Side-chain choices in a nanobody designed against a RelE/ParE family toxin

The target is a RelE/ParE family toxin from a type II toxin-antitoxin system of Agarilytica rhodophyticola. The sequence used may represent a single domain.

Target sequence: MYKLRPLALQDTDNIYLYSVSEFGAVVGEKYYNDIFDAFELLSTRPELGKNHQAAANLKSFPCRSHVIFYRIVAGGIVVSRVLHKSMDVERHI

The binder is a 125-residue nanobody, with the loops CDR1, CDR2 and CDR3.

Starting design: QVQLVESGGGSVQAGGSLRLSCAASGKDEYLSTYGWFRQAPGKEREGVAALIRVTGKTYYADSVKGRFTVSLDNAKNTVYLQMNSLKPEDTALYYCAAGHKLYTAAFDPYNYAYWGQGTQVTVSA

Co-folded model of the target and the binder:
Amino acid sequence: MYKLRPLALQDTDNIYLYSVSEFGAVVGEKYYNDIFDAFELLSTRPELGKNHQAAANLKSFPCRSHVIFYRIVAGGIVVSRVLHKSMDVERHI
Amino acid sequence: QVQLVESGGGSVQAGGSLRLSCAASGKDEYLSTYGWFRQAPGKEREGVAALIRVTGKTYYADSVKGRFTVSLDNAKNTVYLQMNSLKPEDTALYYCAAGHKLYTAAFDPYNYAYWGQGTQVTVSA
């Protein structure tokens, strides 16, 4: 199972809105849904992410032009943020 | 896990109104799409109305446009279907559905992960 922290949910909503605005609904749907597919994958295979030095127990996993930041918990993961790969992670974590 | 519970069904004369409610419980802050489906006896289940949480965009079957309105109360995690100018043809078991994925093909039932048990609507001539 996976859970999203409030900022992570906001991140996914903003990704959808931006993608629809720039590339249309079909691209936006695919992008948004790919991110949620990655959450499902990581919930069952949490070891796929890399350790990230910005915080203890923080893992990162790339998805499209974004990076999913999460922690492993009993029974799955907690997603902390979904940030564009060009962003300064330490300013946003 | 998300549970969906419908309410508000019942019997009404043609031309009348009913309001269906669907309360979502559990971790529902990231549900992306809400849908209402219906199934009349001897017929296939069909999509009636849908709503995209992020944009507020709504979709309606041609047979209900102008008569039915779908809406969402995020604070209560409750989706509604206001049904006006009801016809005998609207008689069916009405199901609430929700999913994490976002699709503009809003009436494909395979796009929804969670389903309610249904609430009966009966419209007399």

The site on the toxin combines strand residues Tyr2, Lys3 and Leu4 with helical residues Leu9, Asp13, Tyr16, Leu17, Ala25, Glu29, Tyr32, Asn33, Phe36, Asp37 and Glu40. Numbering runs sequentially along each chain and follows no antibody scheme.

Every structure and effect described here is a prediction, and none rests on a binding measurement. Each variant makes one change to the nanobody and is compared with the baseline, the best design up to that point.

1. Thr104→Gln changes a CDR3 residue that lies against the toxin's Glu29 and hydrogen bonds to it through both backbone and side chain. The variant ranks worse. It yields no reliable bound structure, so its contacts are unknown. A plausible reason is that threonine holds its hydroxyl close to the backbone, where both can reach Glu29, while glutamine's polar group is farther out.

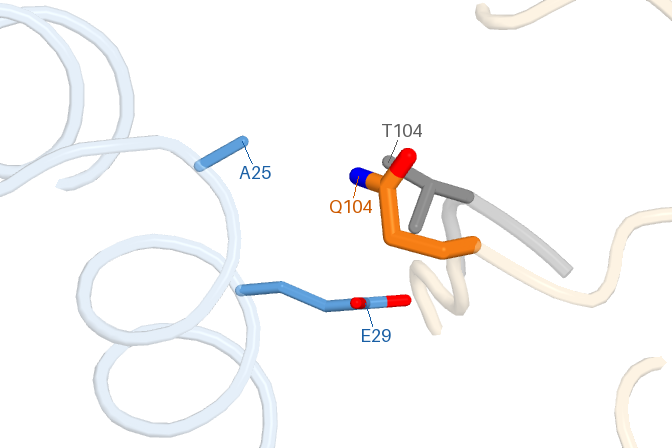
Thr104→Gln near the toxin's Ala25 and Glu29, with the old side chain in gray, the new one in orange and target residues in blue. Throughout, dashed lines are the polar contacts of just the one model drawn; a bond that most other predictions lack is treated as absent in the text.

2. Leu102→Ile alters a CDR3 residue that packs against the toxin's Tyr16 and Tyr32 and makes a backbone hydrogen bond to its Asn33. This variant comes out ahead in the prediction and becomes the baseline. Isoleucine keeps those contacts, and the nanobody's Tyr30 gains packing on the toxin's Lys3. Branching nearer the backbone may fit the tyrosines better or steady the loop.

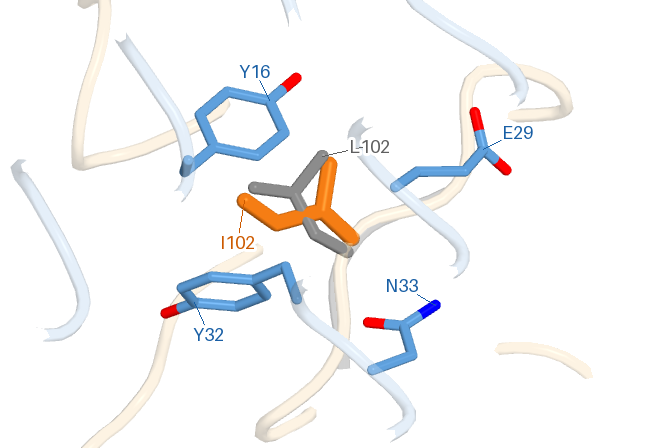
Leu102→Ile with the toxin's Tyr16, Glu29, Tyr32 and Asn33.

3. Ser32→Ile, in CDR1, replaces a serine that rests on the toxin's Tyr32 and hydrogen bonds to it. The change is predicted to be severely damaging, and the model cannot place the nanobody with confidence. A bulky, branched side chain probably lacks room so close to the tyrosine.

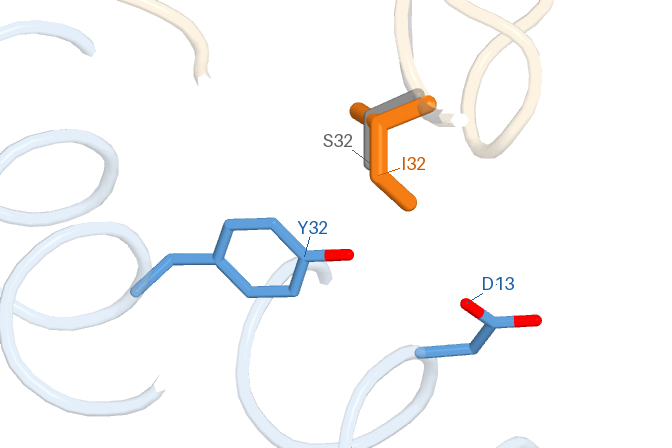
Ser32→Ile beside the toxin's Asp13 and Tyr32.

4. Tyr30→Phe removes the hydroxyl from a CDR1 residue that, in this baseline, contacts the toxin's Lys3, Leu4 and Leu9 and hydrogen bonds to the Leu4 backbone. The change is predicted to be tolerated, with no clear gain, so tyrosine stays. Phenylalanine lacks the hydrogen bond and lies against the toxin's Tyr2, Leu4, Leu9 and Phe36, while the nanobody's Lys101 also reaches Phe36. The ring seems to matter more than the hydroxyl on this largely nonpolar patch.

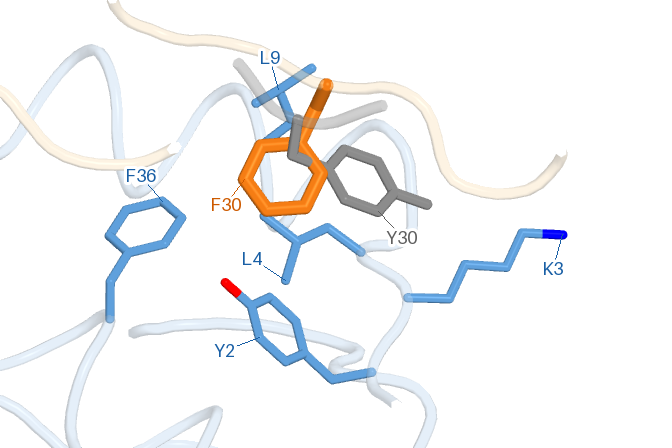
Tyr30→Phe among the toxin's Tyr2, Lys3, Leu4, Leu9 and Phe36.

5. Tyr103→Ile changes a CDR3 residue that only grazes the toxin's Glu29 and Asn33. The variant comes out behind in the prediction. Isoleucine retains just a faint contact with Glu29. Such marginal contacts hardly explain the loss, though the tyrosine may help shape the loop.

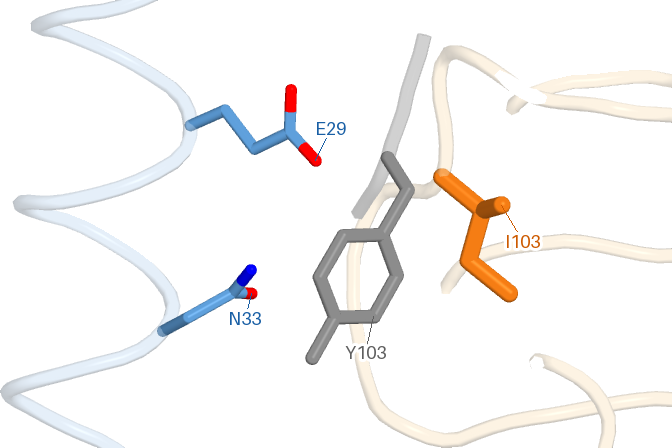
Tyr103→Ile near the toxin's Glu29 and Asn33.

6. Ile102→Phe puts a ring where isoleucine meets the toxin's Tyr16 and Tyr32 and bonds through its backbone to Asn33. The variant ranks far worse, and no dependable binding arrangement emerges. Aromatic rings can pair well with tyrosines, but this one may be too large or too flat for the space.

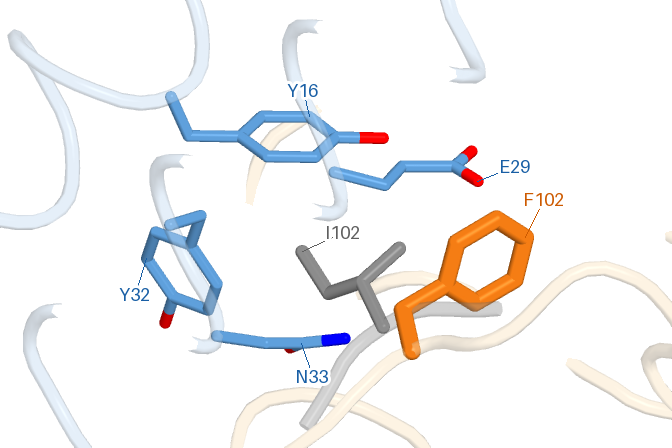
Ile102→Phe with the toxin's Tyr16, Glu29, Tyr32 and Asn33.

7. Arg53→Lys, in CDR2, exchanges the residue that forms a salt bridge with the toxin's Asp13. The exchange is computed to be unfavorable. Lysine keeps the positive charge but makes no consistent contact with the toxin. Reaching this aspartate apparently calls for arginine's greater length and broad guanidinium group.

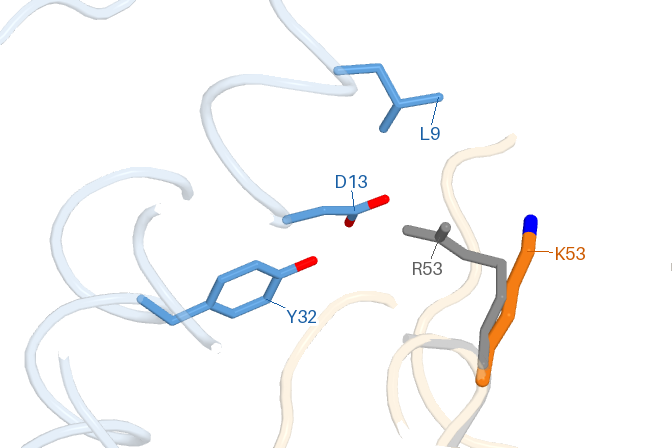
Arg53→Lys near the toxin's Leu9, Asp13 and Tyr32.

8. Ile52→Phe enlarges a CDR2 residue that just brushes the toxin's Tyr16. The prediction puts this variant behind the baseline. Despite its size, phenylalanine finds no lasting contact with the toxin. Isoleucine may serve mainly to support the nanobody's own loop, a role the ring could fill less well.

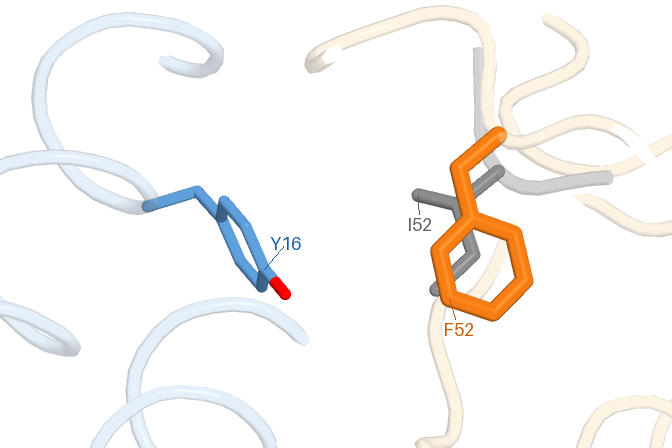
Ile52→Phe near the toxin's Tyr16.

9. Lys101→Arg changes a CDR3 residue that lies on the toxin's Asn33 and forms a salt bridge with its Asp37. The change is predicted to be advantageous and is carried forward. Arginine packs along the toxin's Asn33, Phe36 and Asp37 and forms salt bridges with both Asp37 and Glu40. These acids sit about a helical turn apart, and the guanidinium group probably spans them better than lysine's amine can.

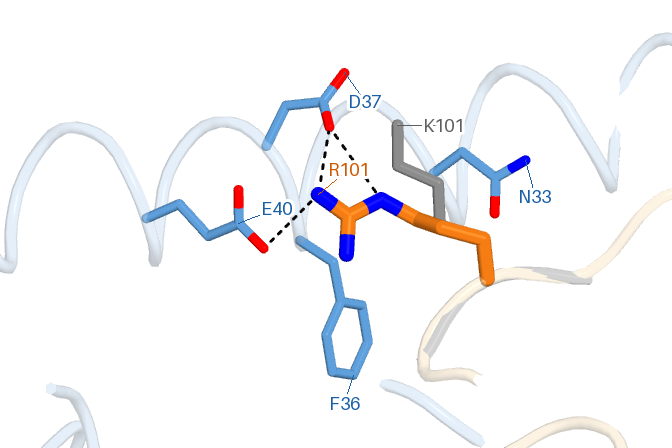
Lys101→Arg with the toxin's Asn33, Phe36, Asp37 and Glu40.

10. Ile52→Gln tries a polar side chain at the CDR2 position that lightly touches the toxin's Tyr16. The variant ranks worse. Glutamine touches Tyr16 just as lightly, so the interface offers no explanation. With both a ring and an amide disfavored, isoleucine's shape may matter within the nanobody itself.

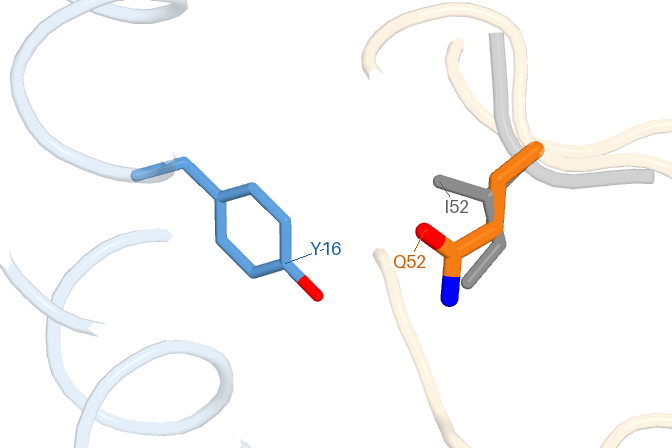
Ile52→Gln beside the toxin's Tyr16.

11. Arg101→Phe replaces the residue that lies along the toxin's Asn33, Phe36 and Asp37 and pairs with the charges of Asp37 and Glu40. This is computed to be highly unfavorable, and the position of the nanobody becomes uncertain. Phenylalanine cannot form salt bridges, and any packing it might offer the toxin's Phe36 seems a poor substitute.

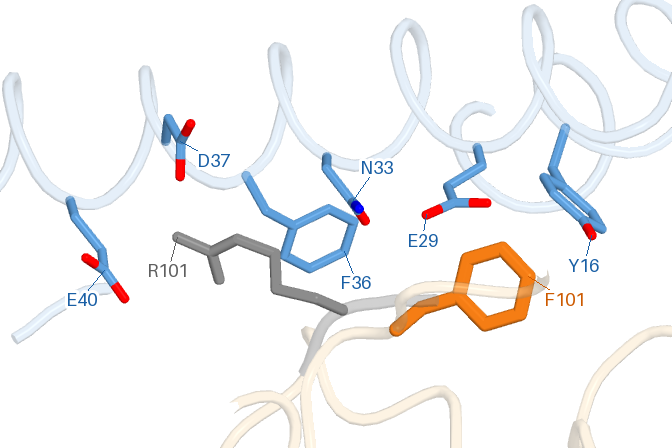
Arg101→Phe, with the variant laid onto the earlier design's pose, shown with the toxin's Tyr16, Glu29, Asn33, Phe36, Asp37 and Glu40.

12. His100→Asn changes a CDR3 residue in only glancing contact with the toxin's Tyr2, Tyr32 and Phe36. The variant ranks better and is the new baseline. Asparagine hydrogen bonds to Tyr2 and packs against Phe36, although the nanobody's Ser32 loses its hydrogen bond to the toxin's Tyr32. The smaller amide may settle among these aromatic residues more easily than histidine's ring.

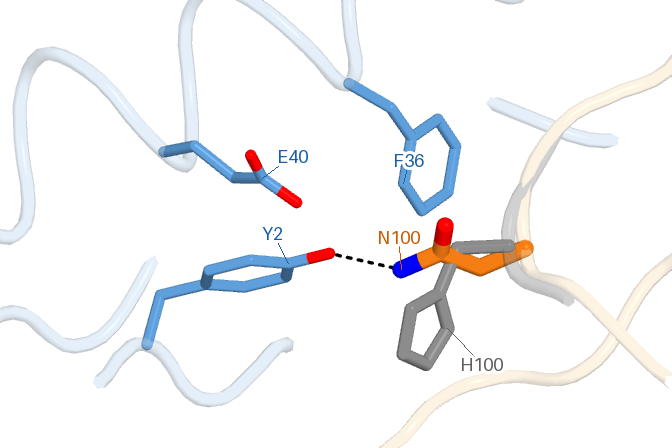
His100→Asn with the toxin's Tyr2, Phe36 and Glu40.

13. Ser32→Gly removes a side chain that now simply packs against the toxin's Tyr32. This variant comes out behind in the prediction. Glycine makes only slight contact with the tyrosine. The likely costs are lost packing and a more flexible CDR1 backbone.

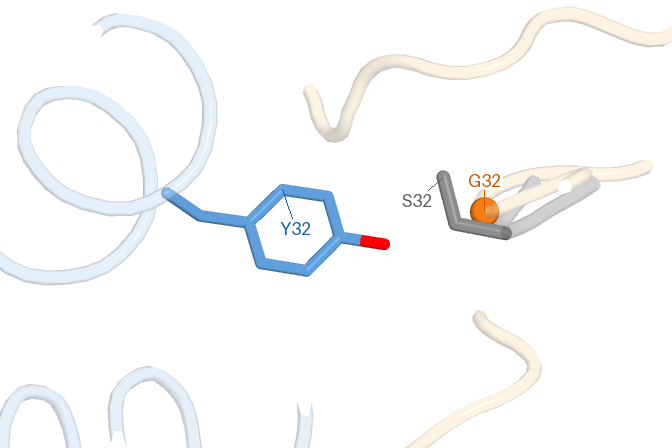
Ser32→Gly beside the toxin's Tyr32.

14. Ile102→Leu restores the starting residue where isoleucine contacts the toxin's Tyr16, Tyr32 and Asn33. In this baseline the change is predicted to be severely damaging. Leucine keeps those contacts and adds the toxin's Glu29. Elsewhere, the nanobody's Arg101 gains a hydrogen bond to the toxin's Phe36 backbone, while its Thr55 loses packing on the toxin's Tyr16. The result agrees in direction with variant 2 and suggests that exact shape matters, though the contacts do not account for so large a loss.

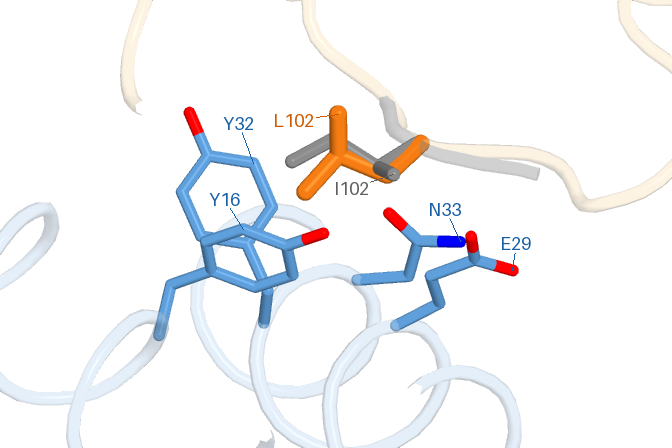
Ile102→Leu with the toxin's Tyr16, Glu29, Tyr32 and Asn33.

15. Ile102→Phe is tested again, now with Arg101 and Asn100 in the nanobody, at the position that packs on the toxin's Tyr16 and Tyr32 and bonds to its Asn33. The variant ranks far worse, but this time its structure can be read. Phenylalanine keeps isoleucine's contacts and adds the toxin's Glu29, and the nanobody's Ile52 now packs on Tyr16. However, the nanobody's Asn100 and Thr104 lose hydrogen bonds to the toxin's Tyr2 and Glu29, respectively. The ring appears to fit only by disturbing its CDR3 neighbors.

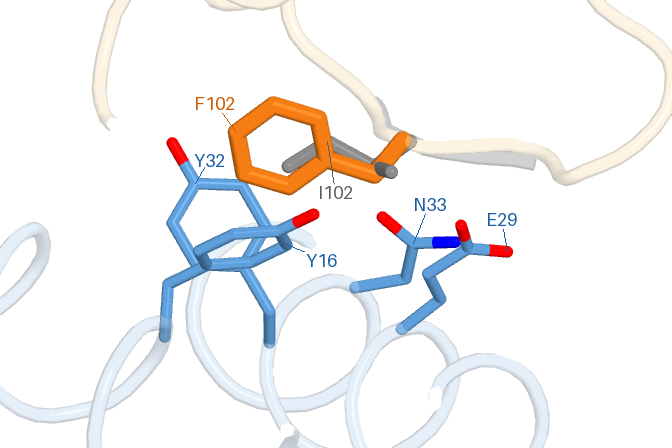
Ile102→Phe in the later baseline, with the toxin's Tyr16, Glu29, Tyr32 and Asn33.

16. Ile102→Asn puts an amide in place of the hydrocarbon that rests on the toxin's Tyr16 and Tyr32. The prediction leaves this variant far behind. Asparagine still touches both tyrosines and makes backbone hydrogen bonds to the toxin's Tyr32 and Asn33. The nanobody's Arg101 and Tyr103 also gain contacts with Asn33, but its Tyr30 loses packing on the toxin's Tyr2 and Lys3 and its hydrogen bond to the Leu4 backbone. Burying a polar group against the rings is probably costly and may shift the whole nanobody.

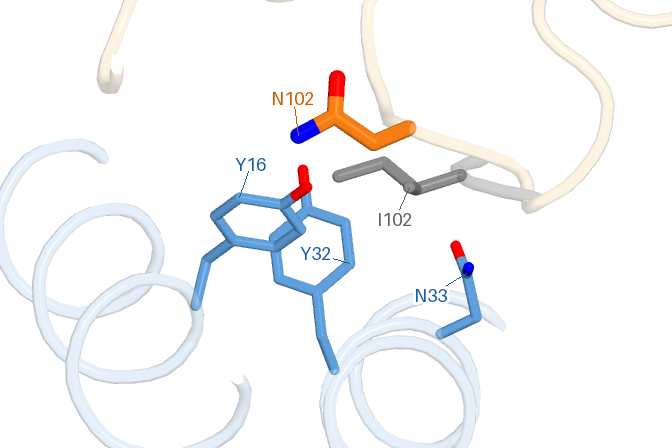
Ile102→Asn with the toxin's Tyr16, Tyr32 and Asn33.

17. Ser32→Leu enlarges the CDR1 residue that sits against the toxin's Tyr32. The change is computed to be highly unfavorable. Leucine reaches the toxin's Phe36 as well as Tyr32, and the nanobody's Arg101 gains a hydrogen bond to the Phe36 backbone. Meanwhile, the nanobody's Tyr30 loses the toxin's Leu9, and its Asn100 loses the hydrogen bond to Tyr2. As with isoleucine here, excess bulk is the likely cause.

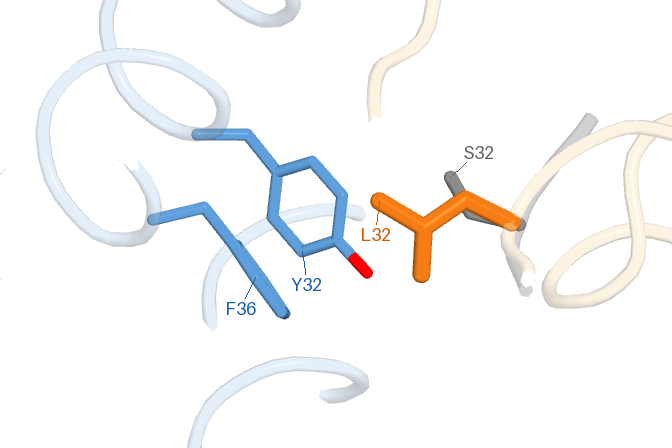
Ser32→Leu with the toxin's Tyr32 and Phe36.

18. Ser32→Ala takes only the hydroxyl from the residue resting on the toxin's Tyr32. The variant ranks about the same, and serine is kept. Alanine preserves the packing, which suggests that this position mainly needs a small side chain. The nanobody's Asn100 loses its hydrogen bond to the toxin's Tyr2 at no clear cost, so that bond alone may not explain the gain in variant 12.

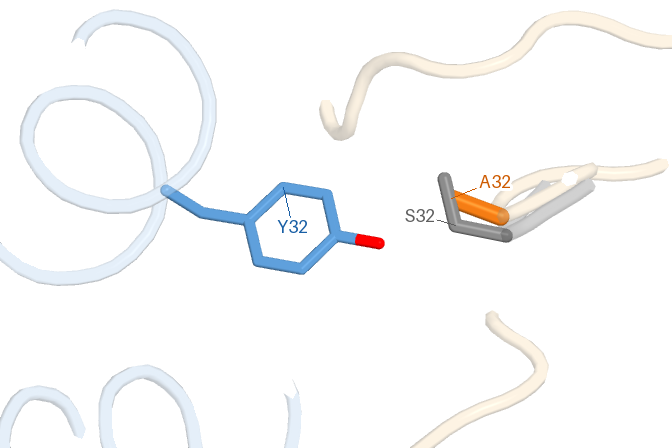
Ser32→Ala beside the toxin's Tyr32.

19. Gly99→Val adds a side chain at a CDR3 position that has no consistent contact with the toxin. The change is computed to be favorable and is kept. Valine makes no regular contact either, so the interface does not explain the gain. It may restrict the loop's motion or fill space within the nanobody.

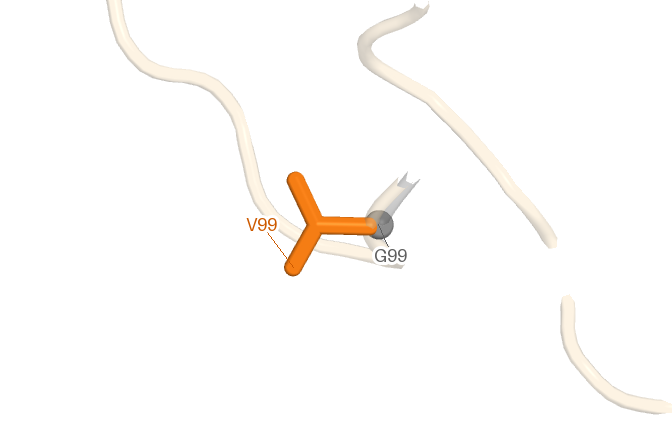
Gly99→Val, with no toxin residue close enough to be drawn.

This last variant is the best design overall. It carries Gly99→Val, His100→Asn, Lys101→Arg and Leu102→Ile, all in CDR3. It ranks far better than the starting design, and its interface is predicted with confidence.

Final design: QVQLVESGGGSVQAGGSLRLSCAASGKDEYLSTYGWFRQAPGKEREGVAALIRVTGKTYYADSVKGRFTVSLDNAKNTVYLQMNSLKPEDTALYYCAAVNRIYTAAFDPYNYAYWGQGTQVTVSA

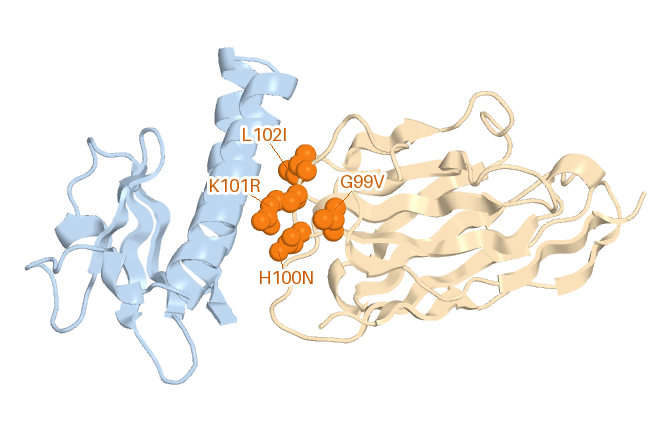
The whole final complex, with the target in pale blue, the binder in pale orange and the side chains that differ from the start as orange spheres.

For this target, the predictions favor a close nonpolar fit against its Tyr16 and Tyr32. Isoleucine at binder position 102 provides it, while leucine, phenylalanine and asparagine all rank lower. Binder position 32, which also faces the toxin's Tyr32, favors a small side chain, serine or alanine. Glycine appears to offer too little there, and leucine or isoleucine too much.

Around this center, the predictions favor arginine over lysine at binder positions 53 and 101, the first facing the toxin's Asp13 and the second its Asp37 and Glu40. Threonine at binder position 104 suits the toxin's Glu29. Near the toxin's strand and Leu9, either tyrosine or phenylalanine serves at binder position 30, and asparagine at position 100 is preferred beside the toxin's Tyr2. The binder's Asp28 (on the toxin's Lys3), Val54 (on Asp13, Tyr16 and Leu17) and Thr55 (on Tyr16) complete the modelled interface, but no variant tests them.

The predictions also favor the binder's Ile52, Val99 and Tyr103, although these touch the toxin little or not at all. They argue against adding bulk or an amide where the binder meets the toxin's central tyrosines, and against giving up the arginines that face its acids, even when a replacement gains contacts of its own.